Reading a nanobody interface on a bacterial glucokinase

The starting design is a 120-residue nanobody with no reliably predicted way of sitting on its target, a glucokinase protein from Alphaproteobacteria. Nothing here comes from measurement: every structure and every effect on binding is computed.

Target sequence: MTDFPPIADSPLNRLLGVEIVSCDPETGHVKCTFNISEDLNNLQGIIHGGIVATMLDQLCGVALAYKREKFKTPEQVTLDLNVRFMRPVAAGPLWGIGQVERMGRTIGFVESMLYDDQDRLLAKATTSFKILS

Starting nanobody: QLQLVESGGGLVQPGGSLRLSCEASGFLVDFLAIGWYRQAPGKQRELVAYITYTGRINYADSVKGRFTISRDNAKNTVYLQMNSLRPEDTAIYYCAKVEKYDDDLVVEYWGKGTPVTVSS

Residues are numbered sequentially along each chain, not by an antibody scheme. Each step edits the best design so far and is judged against it.

Does Thr52Asp, in the binder's CDR2 loop, weaken the interaction with the target?

Result: Yes, it is predicted to. A small neutral side chain becomes a negatively charged one, but neither version settles on the target, so no contact explains the loss. Thr52 stays.

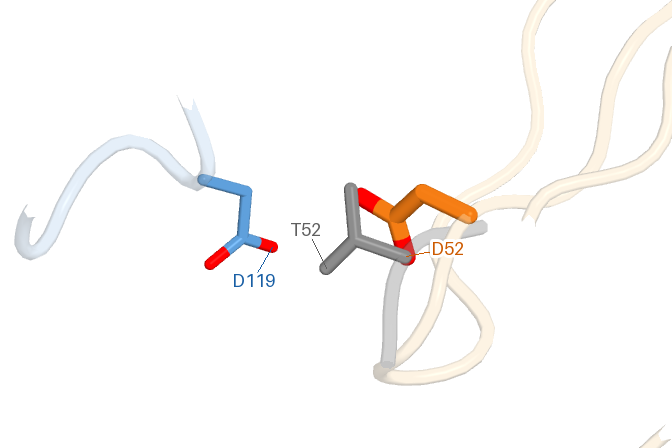
Thr52Asp beside target Asp119, with the old side chain in gray, the new one in orange and the target in blue. Each close-up shows one of several predicted models, with close polar atoms joined by dashes; the discussion ignores those that don't recur across predictions.

What's the binding outcome of Phe31Gln, in CDR1?

Result: A predicted reduction. There is still no dependable pose to inspect, though the cost of trading an aromatic ring for a polar amide hints that the ring is useful. Phe31 stays.

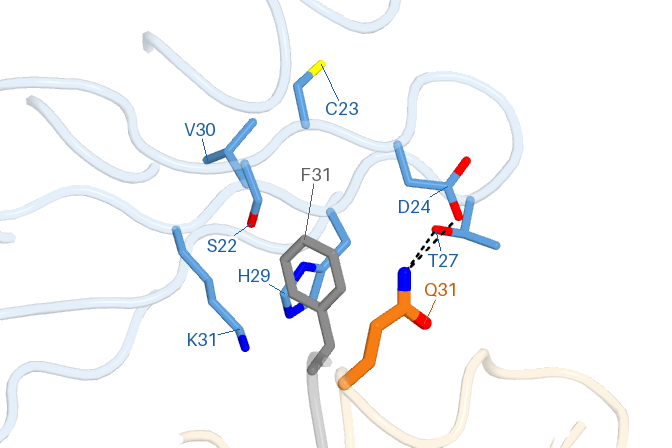
Phe31Gln near target Ser22, Asp24, His29, Val30 and Lys31.

Is the variant with Phe31Leu in CDR1 and Thr54Tyr in CDR2 a weaker or stronger partner for the target?

Result: Weaker, the prediction suggests. One loop loses a ring while the other gains one. With the binder's placement still uncertain, neither change can be singled out, and both are dropped.

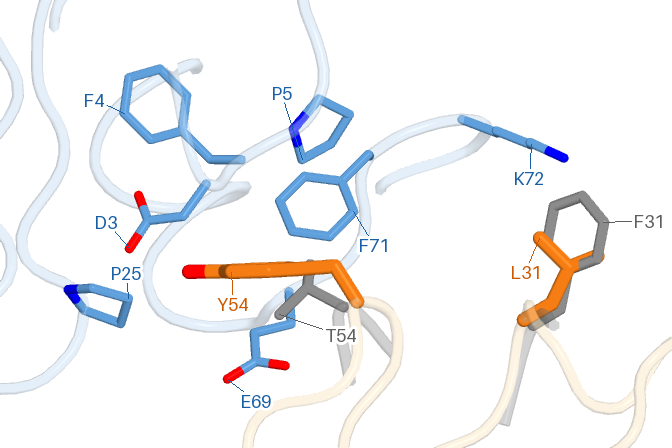
Phe31Leu and Thr54Tyr, with the old binder laid onto the new pose and target Phe4, Pro25, Phe71 and Lys72 among the residues drawn.

True or false: with Tyr53Trp in CDR2 and Lys100Gln in CDR3, the binder no longer binds as well as the best design so far.

Result: False; it is predicted to bind about as well. Enlarging one aromatic side chain and removing a positive charge leaves the pose unresolved. The edits could each be neutral or could cancel out, and the starting design stands.

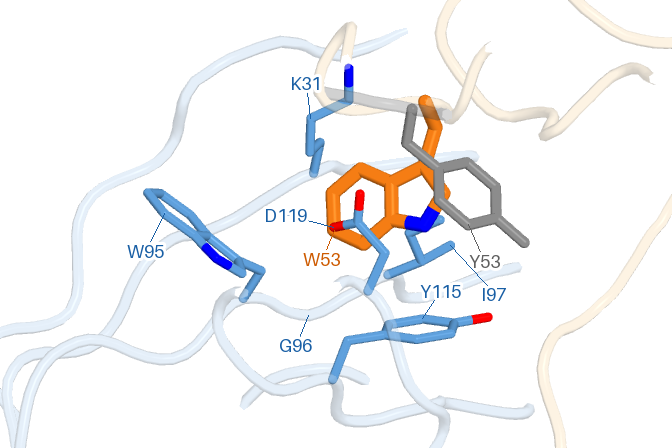
Tyr53Trp among target Lys31, Trp95, Ile97, Tyr115 and Asp119.

Does Lys100Leu, in CDR3, weaken the interaction?

Result: No, the predicted interaction tightens. The binder now takes up a well-defined position. Its Leu100 rests against target Arg120 and forms a backbone-to-backbone hydrogen bond with target Leu121.

Lysine here would bring a positive charge near a positive arginine, whereas leucine can lie along the arginine's hydrocarbon stem. Uncharged glutamine brings no gain when paired with Tyr53Trp, so leucine's shape and nonpolar surface probably matter too. Lys100Leu is carried forward.

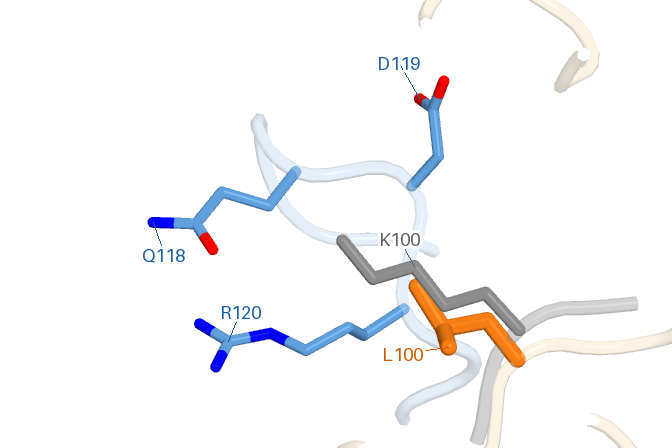
Lys100Leu alongside target Gln118, Asp119 and Arg120.

What happens to binding with Ala33Leu in CDR1 and Asp102Gly in CDR3?

Result: A predicted improvement. Binder residue 33 makes no lasting contact with the target in either form. Asp102 gives up a salt bridge to target Arg87, and the glycine only grazes that residue and Arg120. Elsewhere, binder Tyr53 gains a backbone hydrogen bond to target Lys31 and contact with target Asp119.

The edited residues' own contacts do not explain the gain. A more flexible CDR3 or altered packing within the binder might let the loops seat better. Both edits are kept.

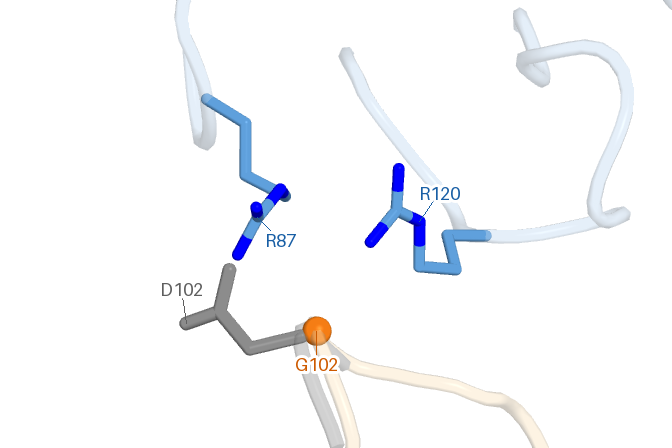
Asp102Gly with target Arg87 and Arg120.

Do Phe31Leu in CDR1 and Tyr101Phe in CDR3 make a weaker or stronger partner?

Result: Far weaker, by the prediction. Beforehand, binder Phe31 nestles among target Ser22, His29, Val30, Lys31 and Ile97, while binder Tyr101 leans on target Met86 and Leu121. Afterward, the binder cannot be placed with any certainty.

Both variants containing Leu31 lose, as does Gln31, which suggests that this patch needs the broad ring. The missing hydroxyl at 101 may also contribute. Neither edit is kept.

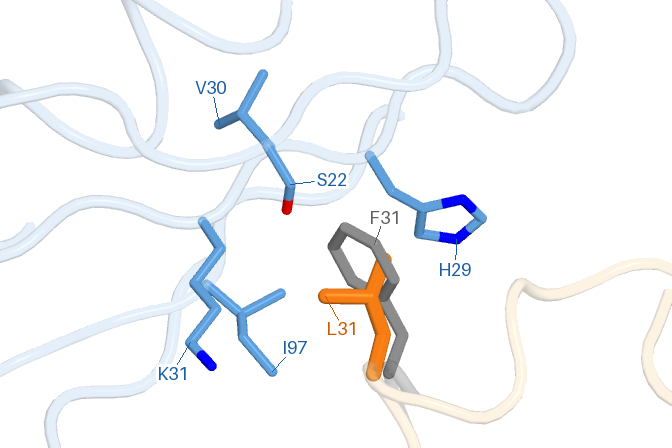
Phe31Leu with target Ser22, His29, Val30, Lys31 and Ile97.

True or false: with Arg56Leu in CDR2 and Tyr101Leu in CDR3, the binder falls behind the best design so far.

Result: False; it is predicted to bind far better. Leu56 touches target Gln118, as the arginine did. Leu101 keeps the tyrosine's contact with target Met86 but exchanges Leu121 for Arg87. Meanwhile, binder Thr54 gains a backbone hydrogen bond to target Asp119, and binder Tyr53 loses its backbone bond to target Lys31.

Leucine may fit the methionine and the arginine's stem better than a rigid ring does, and CDR2 seems to settle more closely around Asp119. The edits share the credit, and both are carried forward.

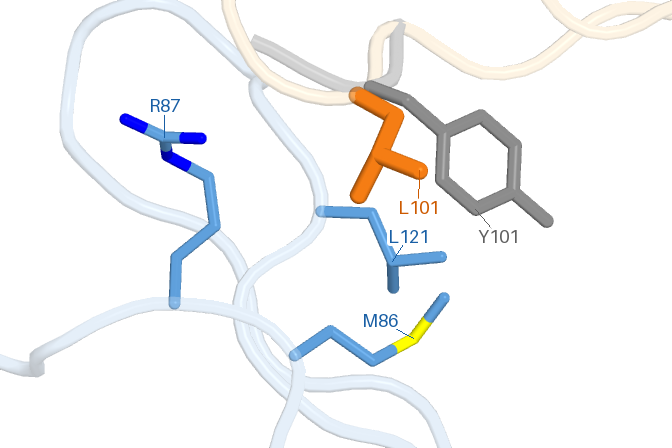
Tyr101Leu beside target Met86, Arg87 and Leu121.

Do Thr52Ser and Tyr53Phe, neighbors in CDR2, weaken the interaction?

Result: Yes, the modelled interaction weakens sharply. Ser52 preserves the threonine's hydrogen bond and packing with target Asp119. Phe53 still lies against target Trp95, Ile97, Tyr115 and Asp119, but it has no hydroxyl to bond with Tyr115, and the backbone hydrogen bond to Asp119 goes too.

The lost bonds point toward position 53, although this step alone cannot separate the edits. The pair is dropped.

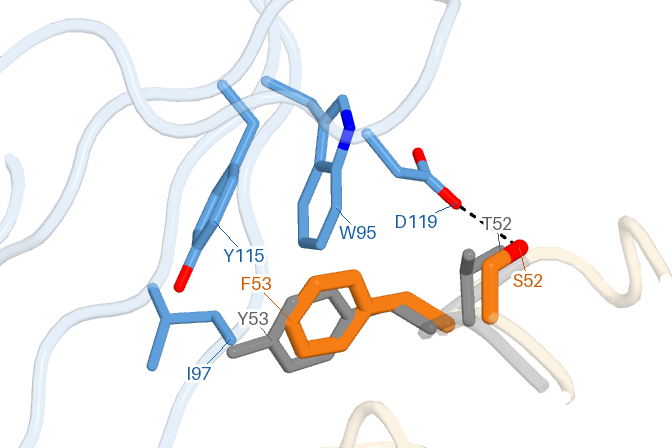
Thr52Ser and Tyr53Phe with target Trp95, Ile97, Tyr115 and Asp119.

What's the binding outcome of Tyr53His with Leu56Arg, both in CDR2?

Result: No meaningful shift in the prediction. The smaller His53 touches only target Trp95 and Tyr115 and lacks the tyrosine's hydrogen bonds. Binder Thr54 also loses its backbone bond to target Asp119. The restored Arg56, still against target Gln118, now forms a salt bridge with Asp119 and a hydrogen bond to the backbone of Asp117.

Gains at one position plausibly offset losses at the other. Tyr53 and Leu56 stay.

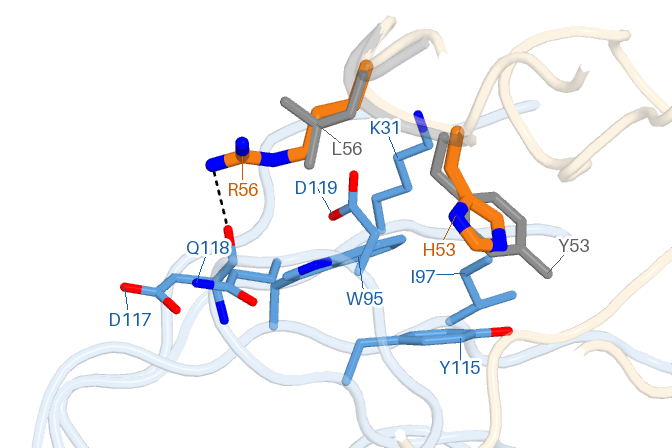
Tyr53His and Leu56Arg near target Trp95, Tyr115, Asp117, Gln118 and Asp119.

Is the variant with Leu28Val in CDR1 and Leu100Val in CDR3 a weaker or stronger partner?

Result: Much weaker, it appears from the prediction. Binder Leu28 normally meets target Asp24, and Leu100 holds on to target Arg120 and Leu121. With the valines, no stable placement emerges.

Valine is shorter than leucine and branches right beside the backbone, so nonpolar character alone is probably insufficient at one or both sites. Both leucines remain.

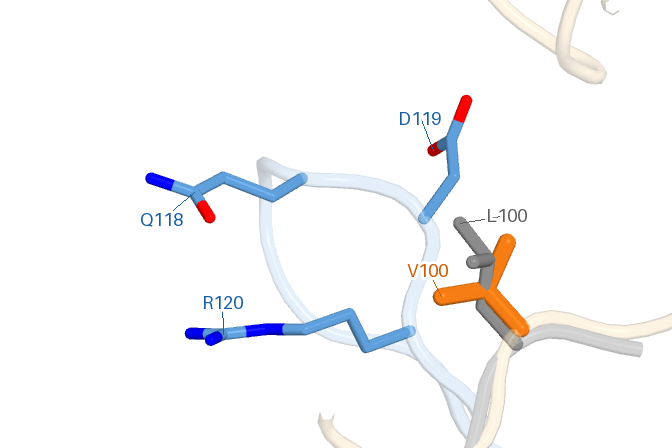
Leu100Val with target Gln118, Asp119 and Arg120.

True or false: with Thr52Ser alone, the binder no longer binds as well as the best design so far.

Result: False; its computed binding is about the same. Serine bonds to and rests against target Asp119 just as threonine does, so the methyl group seems dispensable at this CDR2 position. That makes Tyr53Phe the likely cause of the sharp loss when the two are combined. With nothing gained, Thr52 stays.

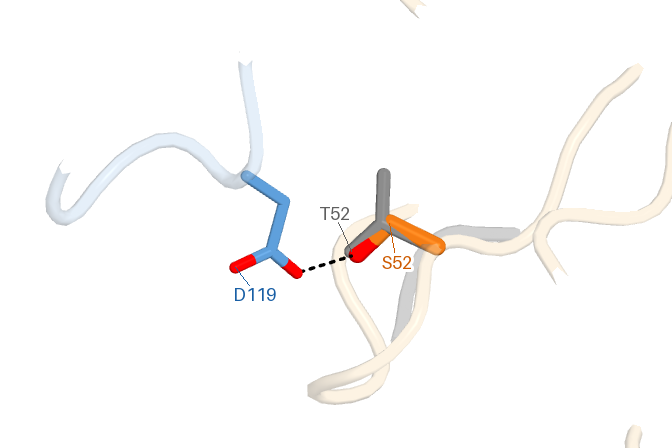
Thr52Ser next to target Asp119.

Does Leu100Thr, in CDR3, loosen the binder's hold on the target?

Result: Yes, and the predicted loss is large. Thr100 still touches target Arg120 and bonds to the backbone of Leu121, but that bond no longer joins the two backbones. Binder Leu101 comes away from target Met86, while binder Gly102 gains a backbone hydrogen bond and Asp103 a salt bridge, both with target Arg87.

Threonine branches like valine and may shift the loop, with the new polar contacts failing to repay the lost backbone pairing and packing. Leu100 stays.

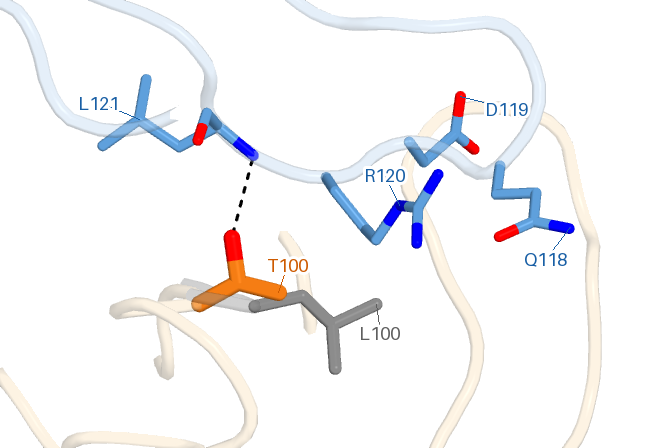
Leu100Thr alongside target Gln118, Asp119, Arg120 and Leu121.

What does Phe27Gln, in CDR1, do to binding?

Result: It brings a predicted reduction. Both side chains lie against target His29, so the contact survives. The difference may be one of quality, since a phenyl ring offers histidine a broader, flatter surface than an amide does. Phe27 is retained.

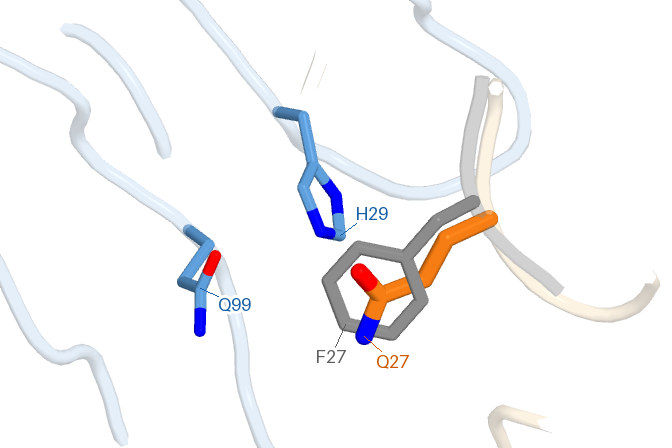
Phe27Gln with target His29 and Gln99.

Is the Phe27Glu variant a weaker or stronger partner for the target?

Result: Far weaker, as modelled. The ring that meets target His29 is gone, and the binder no longer has a clear pose. Glutamate is close to glutamine in size, so the larger loss probably reflects its charge, which is costly to shield from water. The edit is dropped.

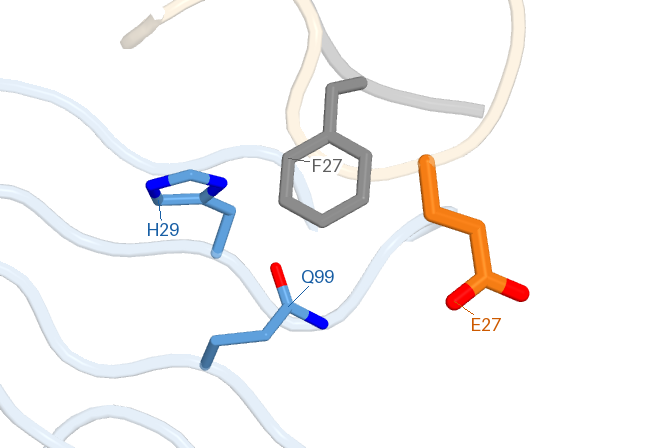
Phe27Glu with target His29 and Gln99.

The best design overall carries Ala33Leu, Arg56Leu, Lys100Leu, Tyr101Leu and Asp102Gly. It is predicted to bind far better than the starting nanobody, through a well-defined interface.

Final nanobody: QLQLVESGGGLVQPGGSLRLSCEASGFLVDFLLIGWYRQAPGKQRELVAYITYTGLINYADSVKGRFTISRDNAKNTVYLQMNSLRPEDTAIYYCAKVELLGDDLVVEYWGKGTPVTVSS

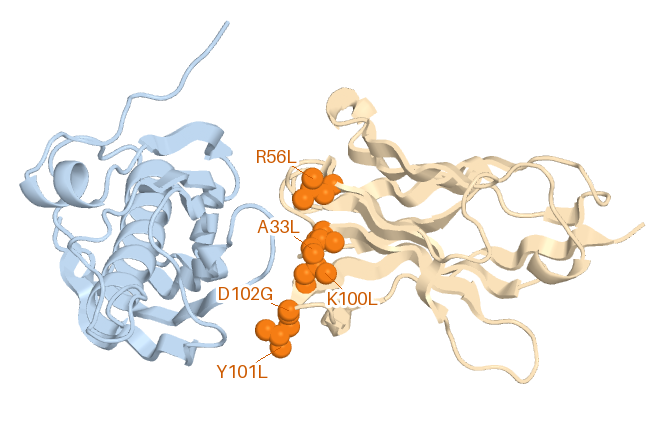
The whole final complex, with the target in pale blue, the binder in pale orange and the side chains that differ from the start as orange spheres.

The predictions favor a binder that uses all three loops. In CDR1 they favor aromatic rings at 27 and 31, lying on the target strands around His29. Binder Leu28 adds contact with target Asp24, and binder Asp30 forms a salt bridge with target Lys31.

In CDR2 they favor hydrogen bonds to target Asp119, supplied by threonine or serine at 52 and by Thr54. Tyrosine suits 53, covering target Trp95 and Ile97 while bonding to Tyr115. Leucine serves at 56, although His53 with Arg56 does about as well.

In CDR3 they favor leucine at 100, against target Arg120 and paired with the backbone of Leu121. Binder Glu99 bonds to target Tyr115, and binder Leu101 covers target Met86 and Arg87. The support for Leu101, like that for Leu33, Leu56 and Gly102, comes only from paired edits.

The predictions argue against glutamine or glutamate at 27, losing the ring at 31, aspartate at 52, threonine at 100, and probably valine at 100 and phenylalanine at 53. On this target, a side chain that looks like a close substitute can be costly if it gives up a hydrogen bond or shifts the backbone.